# Side-chain changes in a minibinder against a Hymenobacter DUF4279 protein

The target is a DUF4279 domain-containing protein from Hymenobacter.

Target sequence: MEPNKLPDFIDYFRQLATANLALGGSFVHGAAGRILAGSRSGIEYPCLWLETPTLAFEEKDGTAPLGKRRCAWVVLQKVPTDDYEAQDAGWAQAEHLALQVLSRMLRDRKRRRFHFTLNANPLEPVATLTVDNEIGFRLEFELEQYVPDLAYDPALWAPDTL

Starting binder: RRAIASIDLRAPSGLGITLTRYDDGSAVVESLNPDDTAEIKEIEVVSPDELRAIIEFNGEEYLAILQRISDDEGHWMLRFRRRRRRR

A model of the two together, with the target as the first chain:
Amino acid sequence: MEPNKLPDFIDYFRQLATANLALGGSFVHGAAGRILAGSRSGIEYPCLWLETPTLAFEEKDGTAPLGKRRCAWVVLQKVPTDDYEAQDAGWAQAEHLALQVLSRMLRDRKRRRFHFTLNANPLEPVATLTVDNEIGFRLEFELEQYVPDLAYDPALWAPDTL
Amino acid sequence: RRAIASIDLRAPSGLGITLTRYDDGSAVVESLNPDDTAEIKEIEVVSPDELRAIIEFNGEEYLAILQRISDDEGHWMLRFRRRRRRR
């Protein structure tokens, strides 16, 4: 699978979350409202939150532009506000799980199934202000890819008036 | 001035702060543990939805990024990146 389109990119991480036994398929992409609703939205913790990637373009003379997706995911854990031991355990679990998500990505990259670069981005601790206490780790990464939807399709356009 | 975001971050490394952003572009950091020290060294308001701060906590510098994560005004995420700094 080449994640050249947004749905394919999202599906890679959805399948990754399904394959990981601790995540058990718990996956959210894009919409912060789904994360902020927490258990009210049916999200199970720990979860993998894939941020909506941006797409930048690199132009060269005589060639189609290459796309660079700037991406991030967050492994989130719900923790209690009044139990420091549980919070420490939640942080440790989230870090271990985040490292395993990265480990799977690196395995898939070695097998040429998923290409990305880390650009020395750190695994960042995060906390959210929501109705739930959520903590976790965020990783930024980048993809370089062919963008098939950049191919012009005249059927999508009104005829030129010039 | 009115507080528009106030977020606690307690990391297992011992980092423990509250970061509060106000509607006038200012911010305050406080340590969660009174024995710790926390101080904002620099602030950059990148947009209404993003504030970046250099925070010194117990002698170590961090880049803190406070980011609004939905159209709902109360939904924010606080991110930290440790920085190498010699004093």

Every structure and binding verdict here is a prediction from a modeled interface, not a measurement.

## Design 1: I7L/R81E

With I7L/R81E installed, the binder is predicted to be worse than the starting design, which remains the template. Binder Ile7, on strand 1, rests against target Thr128 and Leu129, while binder Arg81, on strand 7, forms salt bridges with target Glu124 and Glu140. A glutamate at 81 plausibly turns that attraction into repulsion, but the variant has no reliable pose, and Leu7 may contribute.

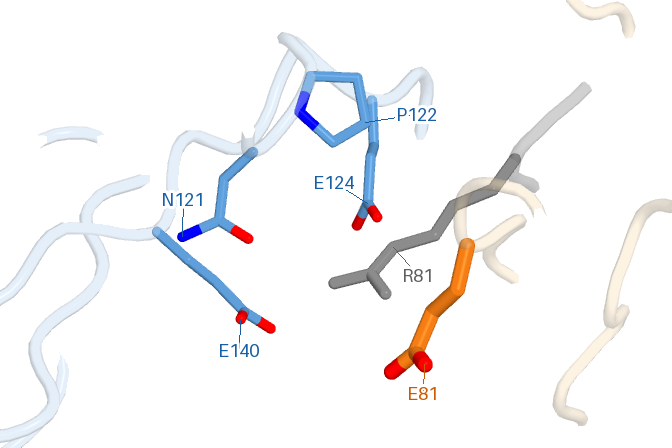
R81E near target Glu124 and Glu140, with the old side chain gray, the new one orange and target residues blue. Here and below, any dashes link polar atoms that lie close in one sampled model; the description keeps to bonds found in a majority of the models.

## Design 2: S70L/R81Y

Try S70L/R81Y, and modeled binding drops. In the template, binder Ser70 on strand 6 touches target Leu36. Leucine adds bulk there, while tyrosine at 81 gives up the charge that pairs with the target's glutamates. Either could matter, and the new contacts are uncertain.

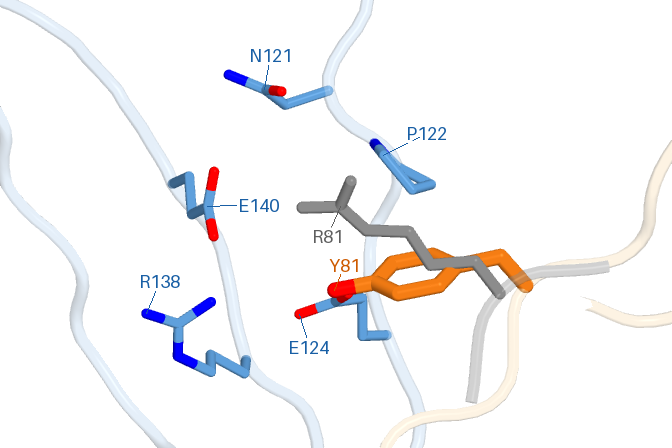
R81Y laid onto the template's pose, near target Pro122, Glu124 and Glu140.

## Design 3: I7Y/W76Y

Compared with the template, I7Y/W76Y is predicted to bind worse. Binder Trp76 makes a backbone hydrogen bond with target Leu129, which tyrosine could in principle keep. A ring at binder position 7 may fit poorly against target Thr128 and Leu129, but without a dependable pose that is a guess.

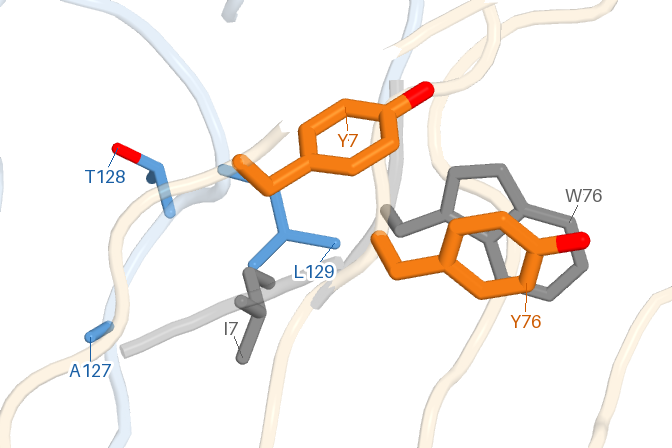
I7Y and W76Y beside target Ala127, Thr128 and Leu129.

## Design 4: I69K/H75F

With I69K/H75F in place, the binder is predicted to be better. Binder Ile69, on strand 6, touches target Ala32 and Leu36. Lys69 instead lies against target Trp49, forms a salt bridge with Glu51 and makes a backbone hydrogen bond with Ala32, although it sits near the like-charged Arg138.

On strand 7, binder His75 touches only target Leu36, whereas Phe75 also reaches Ala32, Trp49, Thr128 and Thr130. Binder Ile7 meanwhile trades target Thr128 for Ala127. The charge pair and the broader nonpolar packing may both help, and the two changes enter the template together.

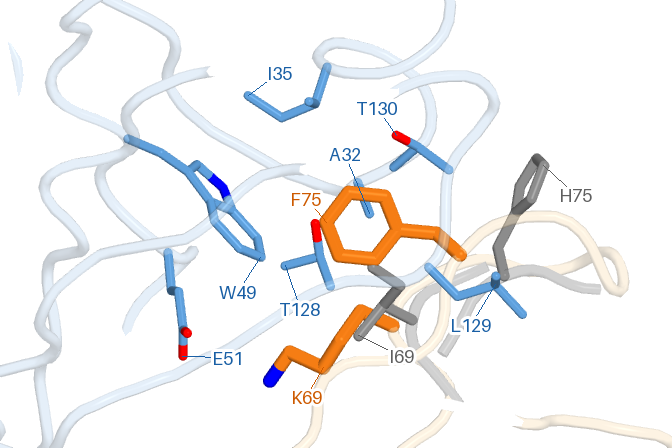
I69K and H75F among target Ala32, Trp49, Glu51, Thr128 and Thr130.

## Design 5: I7L/R81Q

Make I7L/R81Q, and predicted binding falls. Binder Ile7 now sits against target Ala127 and Leu129, and Arg81 still pairs with target Glu124 and Glu140. Neutral glutamine cannot form those salt bridges. Lost charge is a reasonable explanation, but the pose is unresolved, and I7L is present again as in design 1.

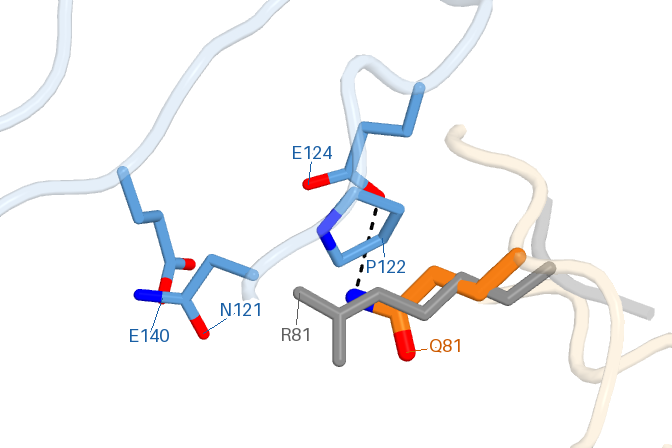
R81Q near target Pro122, Glu124 and Glu140.

## Design 6: L9D/R81E

Set against the template, L9D/R81E is predicted to bind far worse. Binder Leu9, on strand 1, covers target Val126 and Ala127. The variant cannot be placed reliably, but in the template's pose one carboxylate would face that nonpolar patch and the other would face target glutamates. Both look costly.

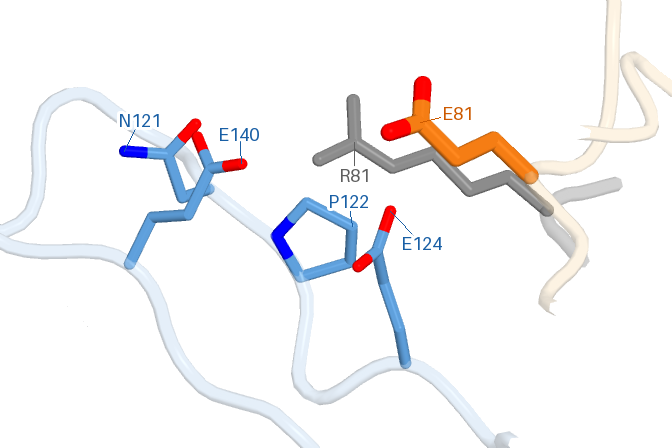
R81E laid onto the template's pose, beside target Glu124 and Glu140.

## Design 7: R10A/P12L

With R10A/P12L installed, expect a far weaker binder. Binder Arg10, on strand 1, hydrogen bonds to target Gln87 and forms a salt bridge with Asp88, while its backbone bonds to Trp91. Binder Pro12, in a loop, leans on the same tryptophan. Alanine cannot make those side-chain bonds, and leucine may loosen the loop, though no trustworthy pose confirms either effect.

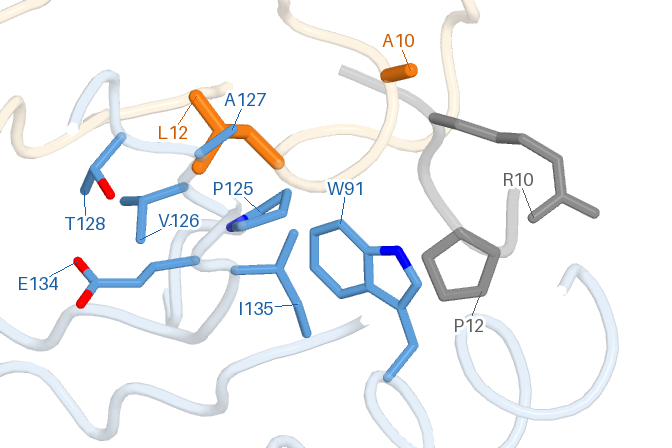
R10A and P12L laid onto the template's pose, with target Trp91 and Pro125 through Thr128.

## Design 8: L9F/R82Y

Try L9F/R82Y, and modeled binding rises. Binder Phe9 keeps leucine's contacts with target Val126 and Ala127 and adds Trp91 and Pro125, so its ring spans the target's strand and a neighboring helix. Binder position 82, on strand 7, makes no lasting contact as either residue. Phe9 is the likelier cause, although it is not tested alone. Both changes carry forward.

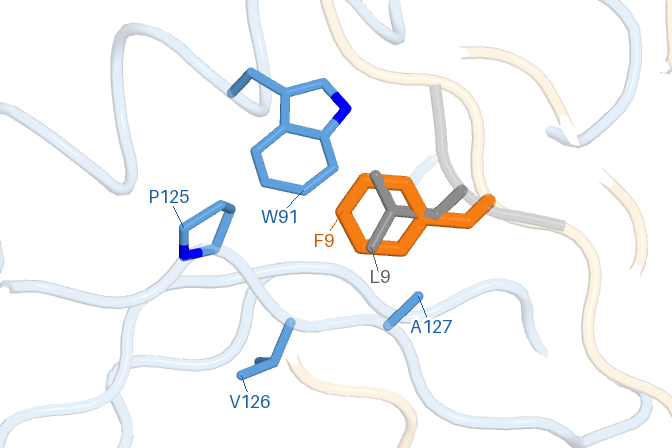
L9F against target Trp91, Pro125, Val126 and Ala127.

## Design 9: A11L/S31A

Weighed against the template, A11L/S31A is predicted to bind better. Binder Ala11, on strand 1, only grazes target Trp91, whereas Leu11 settles against both Trp91 and Pro125, probably extending the nonpolar patch around binder Phe9. Binder position 31, on strand 3, has no persistent contact before or after. The gain comes even though binder Arg81 loses its salt bridge to target Glu140. This becomes the template.

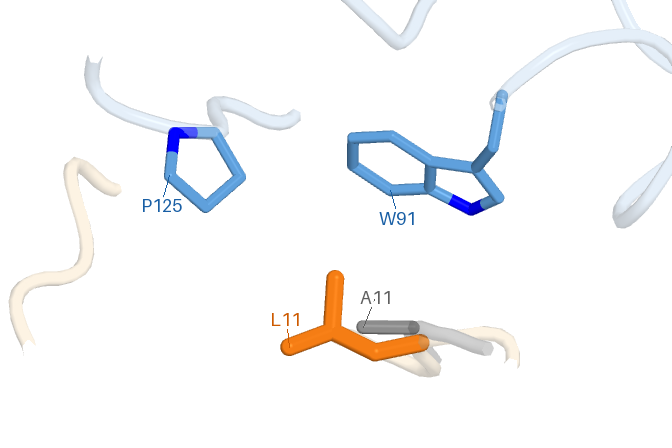
A11L beside target Trp91 and Pro125.

## Design 10: I65V/R81D

With I65V/R81D in place, the binder is predicted to be far worse. Binder Arg81 lies along target Pro122 and forms a salt bridge with Glu124, while the short, acidic Asp81 hardly reaches Glu124. On strand 6, I65V removes only a faint contact with that same glutamate. Lost charge and reach at 81 seem the stronger explanation.

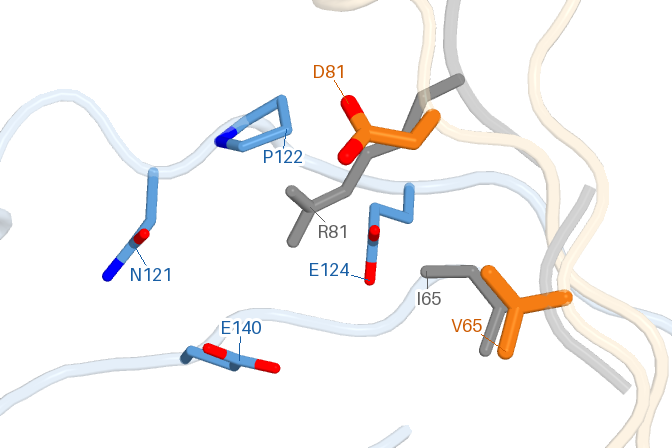
R81D and I65V near target Pro122, Glu124 and Glu140.

## Design 11: D35N/S70G

Make D35N/S70G, and modeled binding holds about steady. Binder loop position 35 has no regular partner on the target, and position 70 just brushes target Ala32 as either serine or glycine. Little changes at the interface, and the template stays as it is.

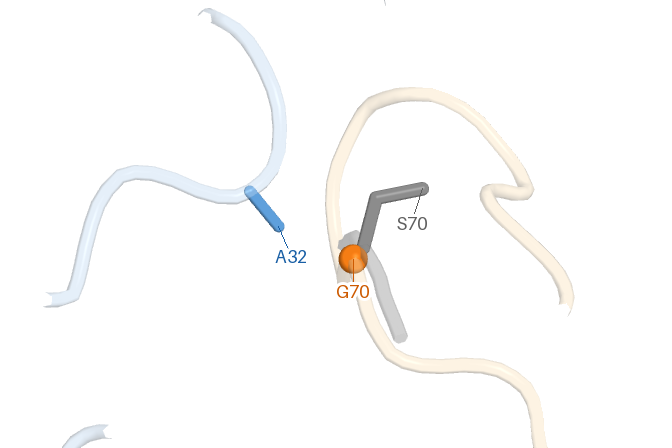
S70G next to target Ala32.

## Design 12: A3V/D71E

Compared with the template, A3V/D71E is predicted to bind about equally well. Both positions lie in binder loops and make no sustained target contact with either side chain, which fits the result. Neither change is kept.

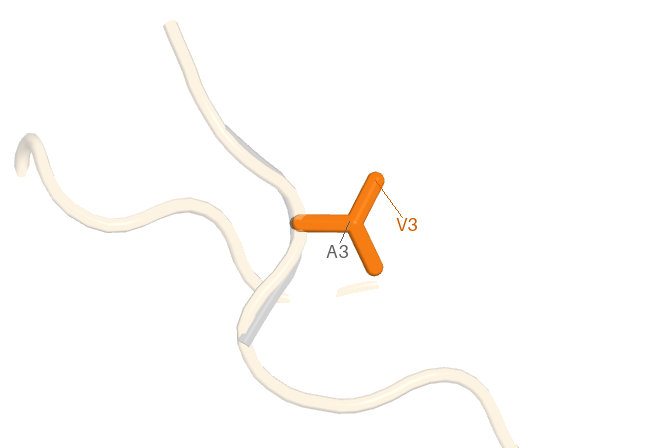
A3V, with no target residue close enough to draw.

## Design 13: F9V/R10L

With F9V/R10L installed, the binder is expected to be far weaker. Binder Val9 retains target Ala127 but loses Trp91, Pro125 and Val126. Binder Leu10 still touches target Tyr84 and keeps the backbone bond to Trp91, but it drops the hydrogen bonds to Gln87 and the Tyr84 backbone, along with the Asp88 salt bridge.

Binder Pro12 also leaves target Asp88, and binder Arg81 regaining target Glu140 does not compensate. Lost packing and lost polar bonds could each account for the decline.

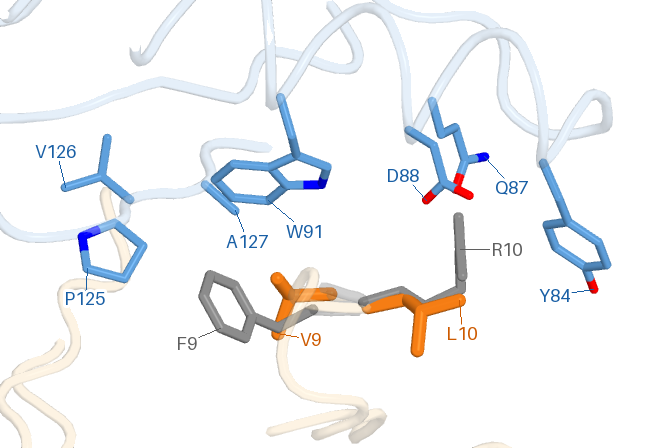
F9V and R10L with target Tyr84, Gln87, Asp88, Trp91 and Pro125 through Ala127.

## Design 14: I7V/I65R

Try I7V/I65R, and predicted binding falls sharply. Binder Ile7 rests on target Leu129, while the shorter Val7 only skims Ala127 and Leu129. Binder Arg65 loses isoleucine's slight contact with target Glu124 and forms no stable salt bridge. These small differences do not explain so large a drop, though disturbed packing within the binder is one possibility.

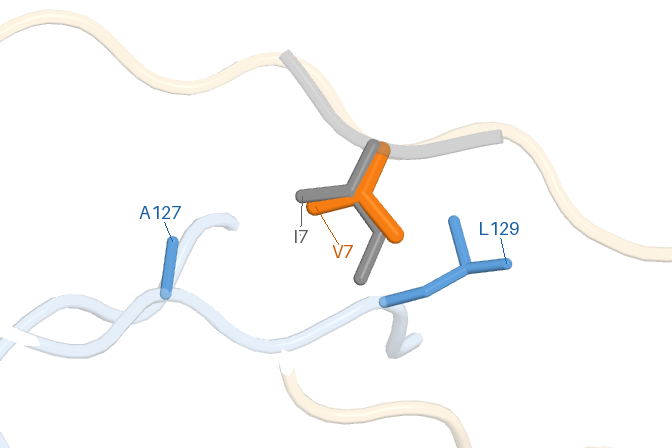
I7V beside target Ala127 and Leu129.

## Design 15: F9Y/L11F

Set against the template, F9Y/L11F is predicted to bind far worse. Binder Tyr9 keeps target Trp91, Val126 and Ala127 but loses Pro125. Binder Phe11 touches target Trp91 and Pro125 just as leucine does, and binder Met77 gains target Arg138. The contacts say little about the size of the loss. An added hydroxyl and a second ring may crowd an already filled patch.

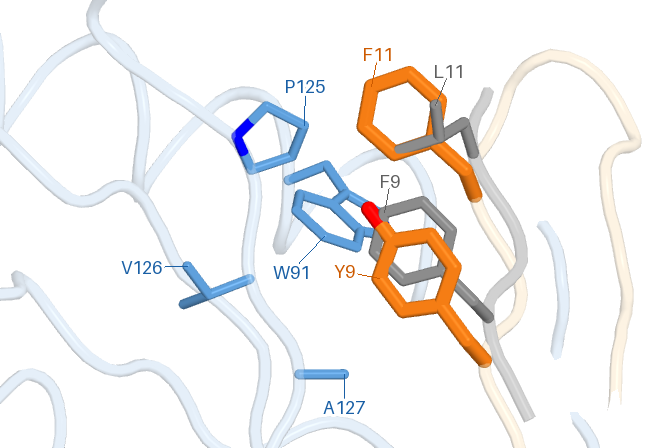
F9Y and L11F against target Trp91, Pro125, Val126 and Ala127.

## What the target wants from a binder

Design 9 is the best overall. It carries L9F/A11L/S31A/I69K/H75F/R82Y, has a confidently modeled interface and is predicted to bind far better than the start.

Its sequence: RRAIASIDFRLPSGLGITLTRYDDGSAVVEALNPDDTAEIKEIEVVSPDELRAIIEFNGEEYLAILQRKSDDEGFWMLRFRYRRRRR

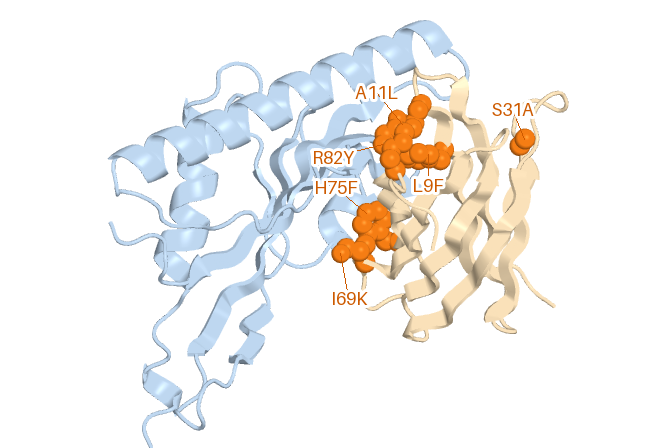
The whole final complex, with the target pale blue, the binder pale orange and side chains that differ from the start as orange spheres.

The predictions favor a binder that pairs strand to strand, with the backbones of its Leu78 and Phe80 bonded to target Ala127 and Pro125. Well-fitted nonpolar side chains surround that pairing. Binder Phe9 and Leu11 cover target Trp91 and Pro125, binder Ile7 meets target Leu129, and binder Met77 lies on target Val126 and Thr128. Binder Phe75 sits among target Ala32, Ile35 and Trp49.

They also favor long, positive side chains opposite the target's acids: binder Arg10 at target Asp88, Lys69 at Glu51, Arg79 at Glu124 and Glu140, and Arg81 at Glu124.

They disfavor replacing binder Ile7, Arg10 or Arg81, making position 9 small or acidic, and enlarging 9 and 11 together beyond phenylalanine and leucine. The changes tried at binder positions 3, 35 and 71 make little predicted difference. Since every design changes two residues, each single-position preference remains an inference.